Client: What surface does my nanobody cover on its target, an antibiotic biosynthesis monooxygenase from Novosphingobium?

The target is: MHPVFVTLELHFAPGTMETFLTQLPGILEETRRTDGFVAISAHRHHEDADRLILSEQWHSALAYQTYLQSRIVSGLFTDLSKLLVAEPRIDIWQPAHLTVTAPVD

The starting binder is: QVKLQESGGGLVQPGESLTLSCAVSVRLSGFDATGWYRQAPGKQREMVASITNNGITNYLDSVKGRFTVSRDNTKNTVKLQMNSLKPEDTAIYYCNALQLKNNYISFYWGQGTQVTVSS

Here is the predicted structure of the unmutated complex.
Amino acid sequence: MHPVFVTLELHFAPGTMETFLTQLPGILEETRRTDGFVAISAHRHHEDADRLILSEQWHSALAYQTYLQSRIVSGLFTDLSKLLVAEPRIDIWQPAHLTVTAPVD
Amino acid sequence: QVKLQESGGGLVQPGESLTLSCAVSVRLSGFDATGWYRQAPGKQREMVASITNNGITNYLDSVKGRFTVSRDNTKNTVKLQMNSLKPEDTAIYYCNALQLKNNYISFYWGQGTQVTVSS
Repeated sequence: MHPVFVTLELHFAPGTMETFLTQLPGILEETRRTDGFVAISAHRHHEDADRLILSEQWHSALAYQTYLQSRIVSGLFTDLSKLLVAEPRIDIWQPAHLTVTAPVD
Repeated sequence: QVKLQESGGGLVQPGESLTLSCAVSVRLSGFDATGWYRQAPGKQREMVASITNNGITNYLDSVKGRFTVSRDNTKNTVKLQMNSLKPEDTAIYYCNALQLKNNYISFYWGQGTQVTVSS
């Protein structure tokens, strides 16, 4: 069992990201209770106001893929597509086992 | 080019049945999910039924027990059996497919077929 890091990249039509961000806490309430979920954070693109990345940690690729299948069948991604101007991009990453932080003062 | 073509819509009386069919121009096995959405006048499009490539289904609560989604990978068709139709089922019904490929989620839509259940 290998933990994974997942990125989901979204590119919204002008003005629609706020609609998604307003709904996202409710969506994530189910996500946080899913077997294998560890963490998720959202980041806006520094210069393109319509781009968002979700960065996720899961205990395994299987756990994430099982969760992804449930969201596909529920229609979540198809409903989300109404807000987007590009296809969502999903990448699943395995650890390379290197972390470096700034010195502690 | 992926094309989805719906058929089987029409005008029916309450309590009657219709079968919608969606012909897909490529192999259905290439899609992670296929299904049906509907849109009534002045309302948002809503998911009615979906089915994954391994047969897992999901239904809108108001159609559970009345509607059945199925796929035939040999004939490249997705069907919606609609039984016990009600006036509130009146809408344009759209075939939909979703594909995870090359790290992207792609969405495909048909042009829609009208279903009208007289009041």

Consultant: It covers a helical stretch from target Leu68 to Lys82, plus the loop and strand from Glu87 to Asp91. Numbering runs sequentially along each chain, without an antibody scheme. All structures and outcomes here are computed, not measured.

Client: I'm thinking about phenylalanine in place of Ile105 in the binder's CDR3. Worth it?

Consultant: Not for binding; little change is expected. Both side chains rest against target Phe77, Pro88 and Ile90, keeping a backbone hydrogen bond to Pro88. The ring also reaches Ile72, without evident benefit.

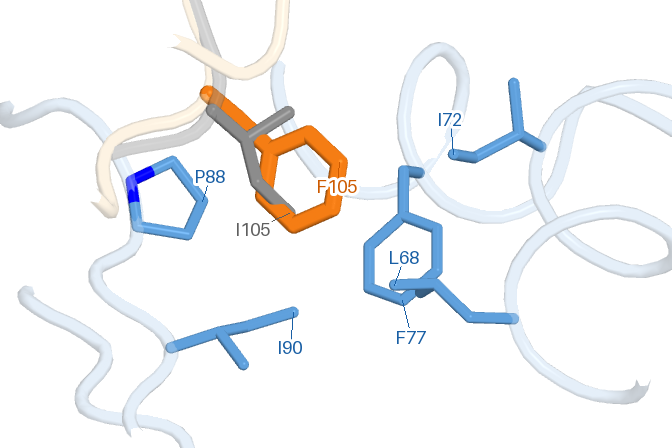
Phenylalanine in place of Ile105 near target Ile72, Phe77, Pro88 and Ile90, with the old side chain gray, the new orange and the target blue. Here and below, any dashes link polar atoms that lie close in one sampled model; the text counts only contacts that most of the models share.

Client: With leucine in place of Asn103 in CDR3, does the binder become less sticky?

Consultant: Yes, far less, by prediction. Asparagine lies against target Arg89 and hydrogen-bonds to Asp91 and the Ile90 backbone. Leucine's side chain cannot form such bonds, which may be why no reliable binding arrangement emerges.

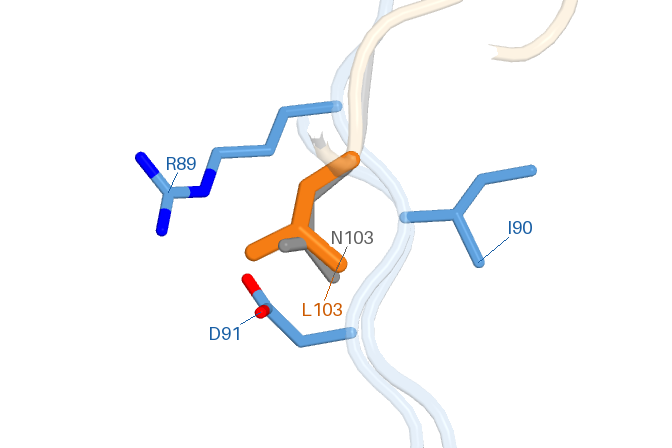
Leucine in place of Asn103, near target Arg89, Ile90 and Asp91.

Client: Would leucine in place of Ile56 in CDR2 compromise the hold?

Consultant: Unlikely; the modelled hold tightens. Isoleucine only grazes target Val73, whereas leucine, branching farther from the backbone, settles against it. This candidate becomes the working design.

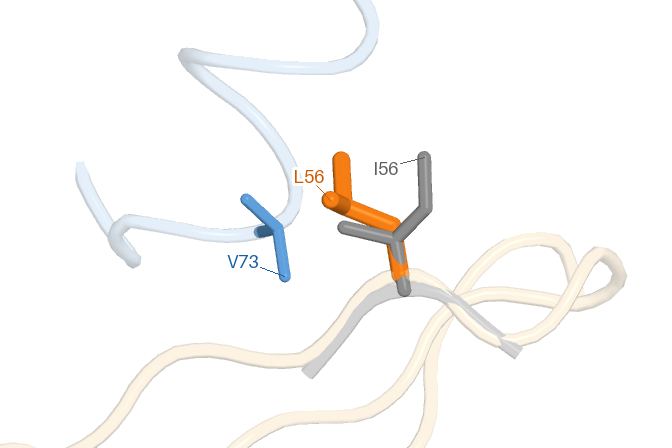
Leucine in place of Ile56, beside target Val73.

Client: Is asparagine in place of Leu98 in CDR3 worthwhile?

Consultant: Probably not; binding is predicted to fall. The binder trades nonpolar contact with target Ile72 for a hydrogen bond to Thr78, apparently a poor exchange.

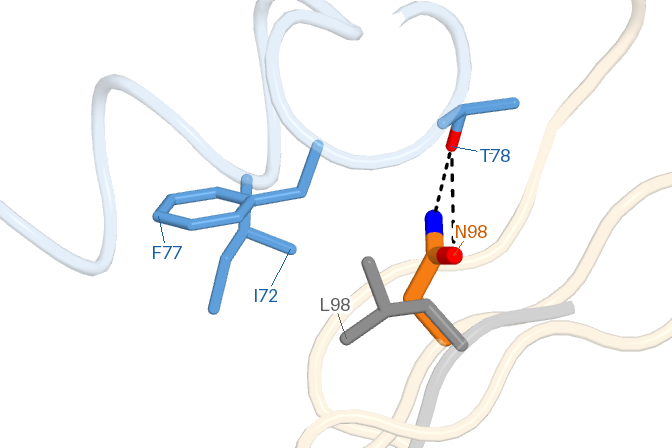
Asparagine in place of Leu98, near target Ile72, Phe77 and Thr78.

Client: Does leucine in place of Ala33 in CDR1 make it less sticky?

Consultant: Yes, in the predictions. Alanine just brushes target Ile72. Leucine presses on Ile72 and Val73, but binder Ser50 and Asn58 lose their packing against Val73, suggesting that the bulk displaces neighbours.

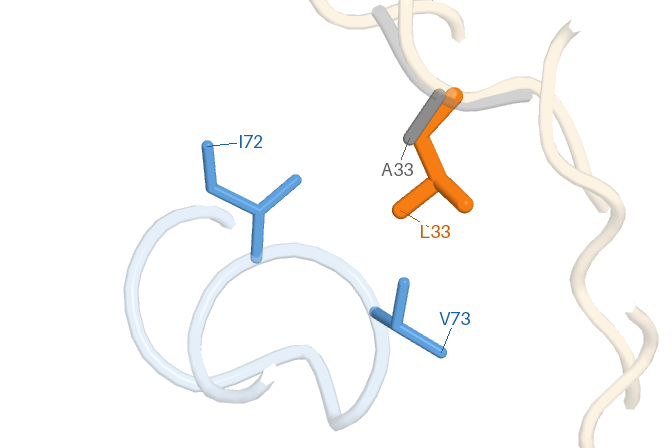
Leucine in place of Ala33, beside target Ile72 and Val73.

Client: Would leucine in place of Thr52 in CDR2 weaken the grip?

Consultant: Unlikely; a firmer grip is predicted. Threonine meets only target Val73 in the working design, while leucine spans Gln69, Ile72 and Val73. That broader nonpolar cover seems to outweigh binder Leu56 slipping off Val73 and binder Arg45 nearing the similarly positive target Lys82. The mutation is kept.

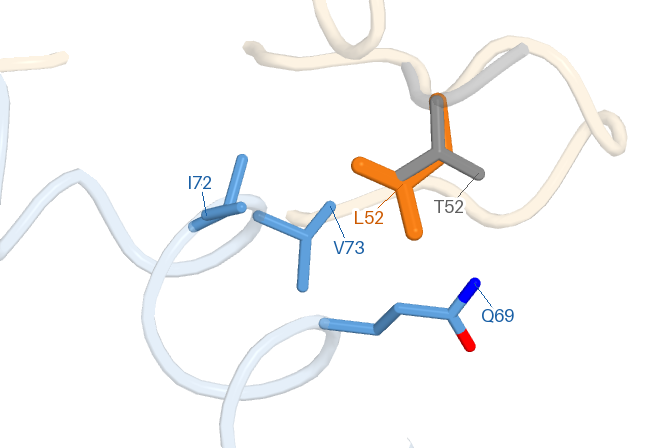
Leucine in place of Thr52, with target Gln69, Ile72 and Val73.

Client: How about threonine in place of Asp32 in CDR1?

Consultant: Probably worth it; a gain in binding is predicted. Aspartate has no steady partner, while uncharged, methyl-bearing threonine nestles against target Ile72, plausibly a better match. Binder Leu56 regains target Val73, though binder Ser50 loses its hydrogen bond to that residue's backbone. This joins the working design.

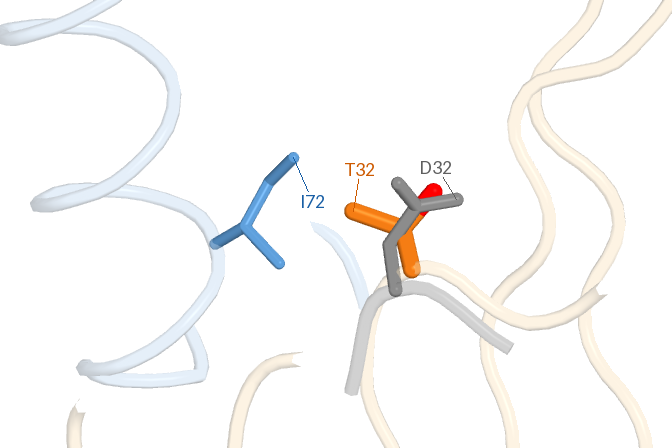
Threonine in place of Asp32, beside target Ile72.

Client: With methionine in place of Phe107 in CDR3, is it less sticky?

Consultant: Yes, much less, as modelled. The ring touches target Phe77, Thr78, Ser81 and Pro88. Flexible methionine misses Pro88 and probably fills the space less well, and a new hydrogen bond from binder Tyr37 to target Thr78 does not compensate.

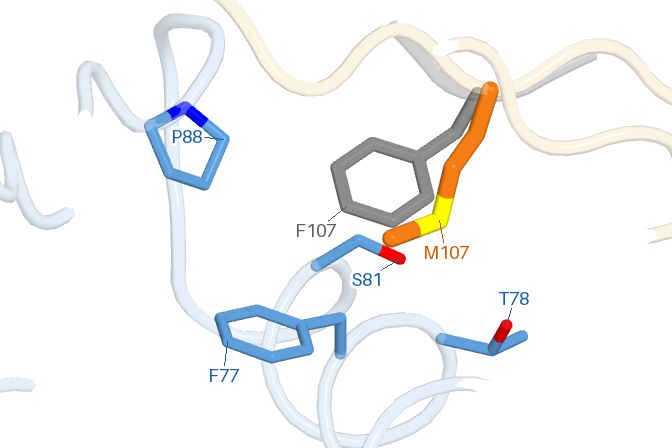
Methionine in place of Phe107, near target Phe77, Thr78, Ser81 and Pro88.

Client: Would tryptophan in place of Leu52 compromise the hold?

Consultant: Yes, severely, the predictions suggest. Leucine fits against target Gln69, Ile72 and Val73, but this candidate cannot be placed with confidence. The double ring is probably too large.

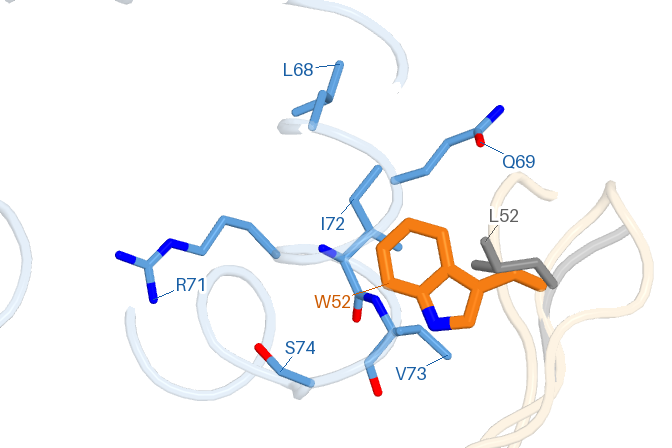
Tryptophan in place of Leu52, laid onto the earlier design's pose near target Gln69, Ile72 and Val73.

Client: I'm considering tryptophan in place of Ser106 in CDR3. Worth it?

Consultant: Not for binding; no real change is expected. A hydrogen bond to target Glu87 gives way to packing against it, and binder Leu100 picks up target Ile72. The exchange looks even, so serine stays.

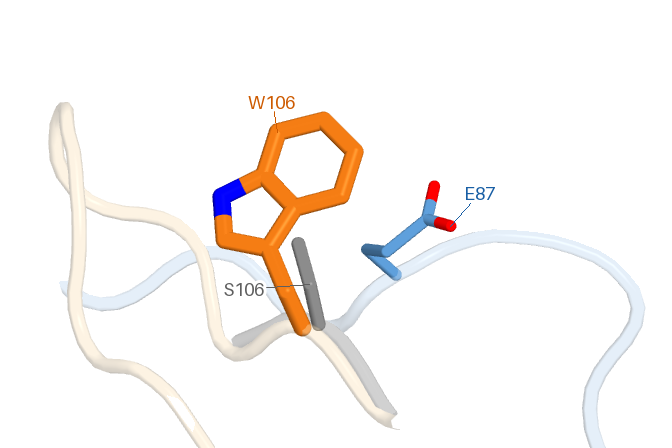
Tryptophan in place of Ser106, beside target Glu87.

Client: Does arginine in place of Ile105 reduce stickiness?

Consultant: Yes, a steep drop is predicted, with no dependable picture of the complex. Isoleucine sits among the nonpolar target residues Phe77, Pro88 and Ile90, where burying a charge is probably costly.

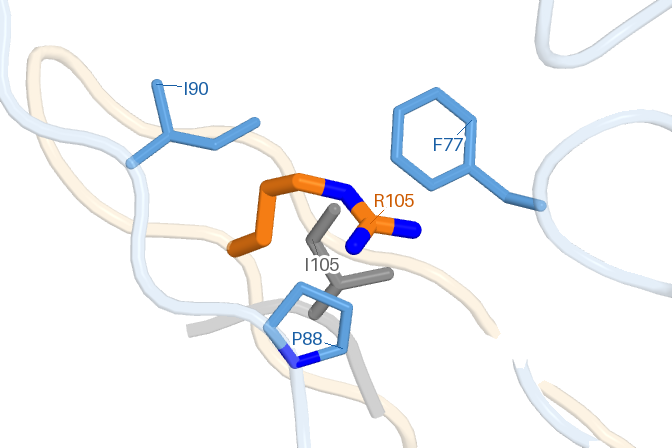
Arginine in place of Ile105, near target Phe77, Pro88 and Ile90.

Client: Would lysine in place of Ala33 loosen the hold?

Consultant: Yes, greatly, in the model. Where alanine skims target Ile72, lysine leans on it and hydrogen-bonds to its backbone. Binder Ser106 also gains packing against target Glu87. But binder Leu52 loses target Gln69 and Ile72, and binder Ser50 loses Val73. As with leucine here, crowding seems the likely cause.

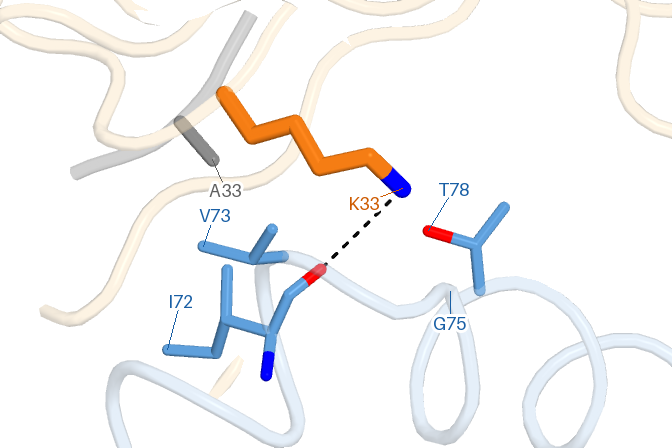
Lysine in place of Ala33, near target Ile72, Val73, Gly75 and Thr78.

Client: Is proline in place of Asn58 in CDR2 worth making?

Consultant: Probably not; binding is predicted to fall sharply. Asparagine rests on target Val73, whereas the proline candidate finds no convincing position. Its rigid ring may distort the binder's backbone.

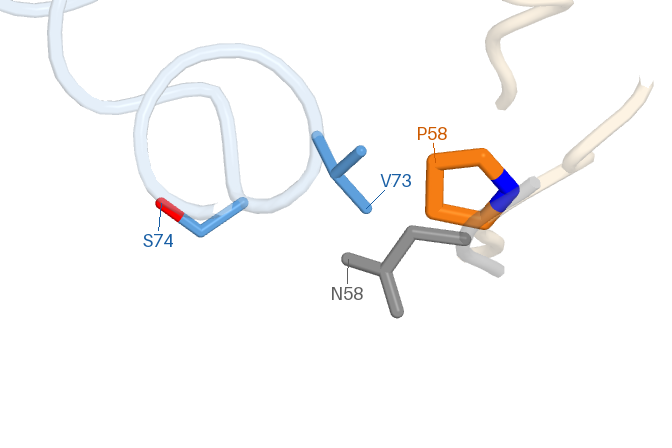
Proline in place of Asn58, near target Val73 and Ser74.

Client: And with proline in place of Ile105, is it less sticky?

Consultant: Yes, far less is expected, and the binding geometry is uncertain. Proline offers less reach toward target Phe77 and Ile90 and lacks an amide hydrogen, so it probably disrupts the backbone pairing with Pro88 that isoleucine and phenylalanine share.

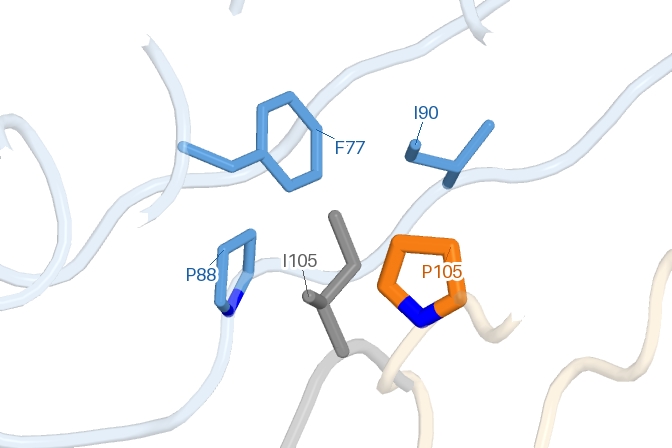
Proline in place of Ile105, near target Phe77, Pro88 and Ile90.

Client: Would leucine in place of Phe107 compromise the grip?

Consultant: Yes, a weaker grip is predicted. Leucine keeps target Thr78 but loses Phe77, Ser81 and Pro88, and binder Leu56 leaves target Val73. The broad ring seems to matter, though the contacts don't explain why methionine fares worse still.

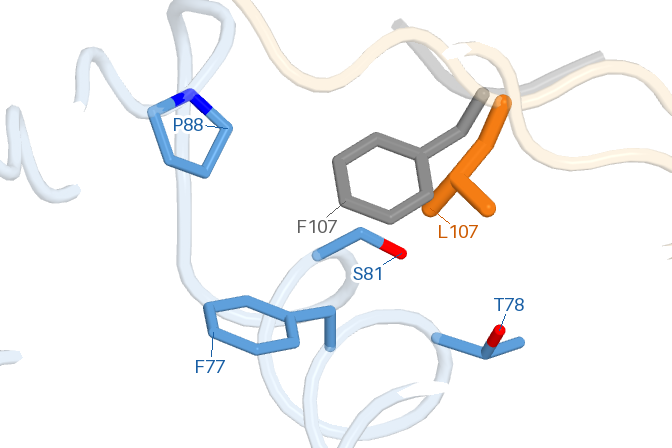
Leucine in place of Phe107, near target Phe77, Thr78, Ser81 and Pro88.

Client: What about aspartate in place of Asn103?

Consultant: Probably not worth it; predicted binding falls. Aspartate gains a salt bridge with target Arg89 and keeps the backbone pairing with Ile90. However, it loses asparagine's side-chain hydrogen bonds to Ile90 and Asp91 and puts negative charge beside Asp91. Together with the leucine result, this suggests a hydrogen-bond donor belongs here.

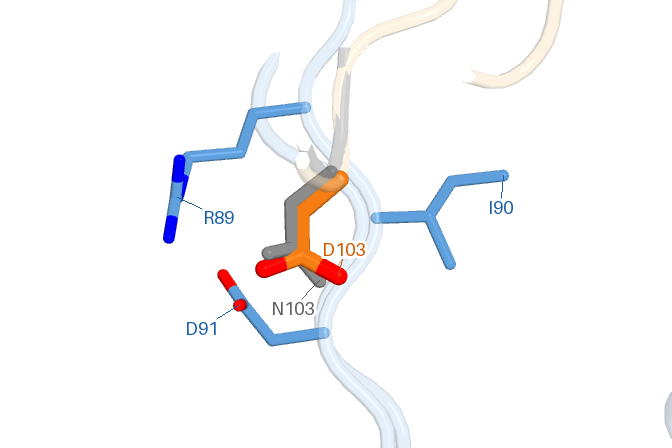
Aspartate in place of Asn103, near target Arg89, Ile90 and Asp91.

Client: With isoleucine back in place of Leu56, does stickiness drop?

Consultant: No, it is predicted to be about equally sticky. Contact with target Val73 fades, while binder Leu100 gains target Ile72. Leucine stays, though its earlier advantage may depend on the surrounding residues.

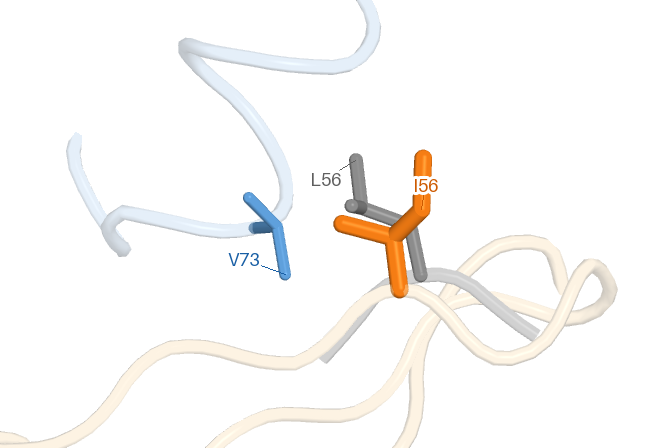
Isoleucine in place of Leu56, beside target Val73.

Client: Would glutamine in place of Asn102 in CDR3 compromise the hold?

Consultant: Yes, the computed hold weakens. Both residues make only glancing contact with target Arg89, so the contacts don't explain the loss.

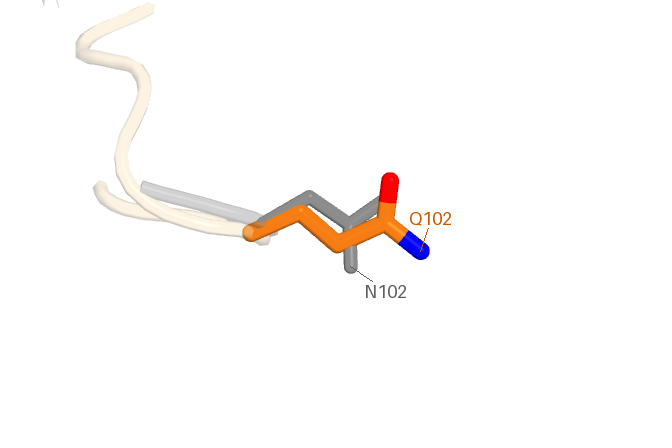
Glutamine in place of Asn102, with no target residue close enough to be drawn.

Client: Which design comes out best?

Consultant: The working design, with threonine in place of Asp32, leucine in place of Thr52 and leucine in place of Ile56. It is predicted to bind far better than the start, with a confidently modelled interface.

Its sequence is: QVKLQESGGGLVQPGESLTLSCAVSVRLSGFTATGWYRQAPGKQREMVASILNNGLTNYLDSVKGRFTVSRDNTKNTVKLQMNSLKPEDTAIYYCNALQLKNNYISFYWGQGTQVTVSS

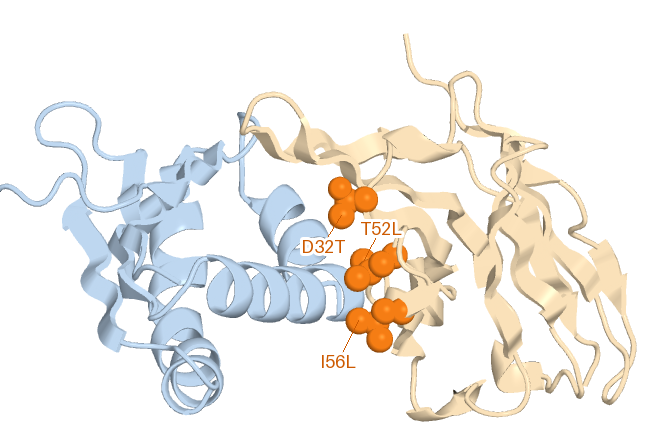
The whole final complex, target pale blue and binder pale orange, with side chains that differ from the start as orange spheres.

Client: So what does this target want from a binder?

Consultant: The predictions favor modest, uncharged side chains around target Ile72 and Val73, supplied by binder Thr32, Leu52, Leu98 and, less decisively, Leu56. They favor keeping binder Ala33 small and Asn58 in place.

In CDR3, they favor the aromatic Phe107 against target Phe77, Thr78, Ser81 and Pro88, and a sizeable nonpolar residue at binder position 105 whose backbone pairs with target Pro88. Binder Asn103 supplies hydrogen bonds to target Ile90 and Asp91, while binder position 106 accepts serine or tryptophan.

In the binder, they argue against bulk at 33, tryptophan at 52, proline at 58 or 105, asparagine at 98, glutamine at 102, leucine or aspartate at 103, and arginine at 105. A new contact tends to help only when the important existing ones survive.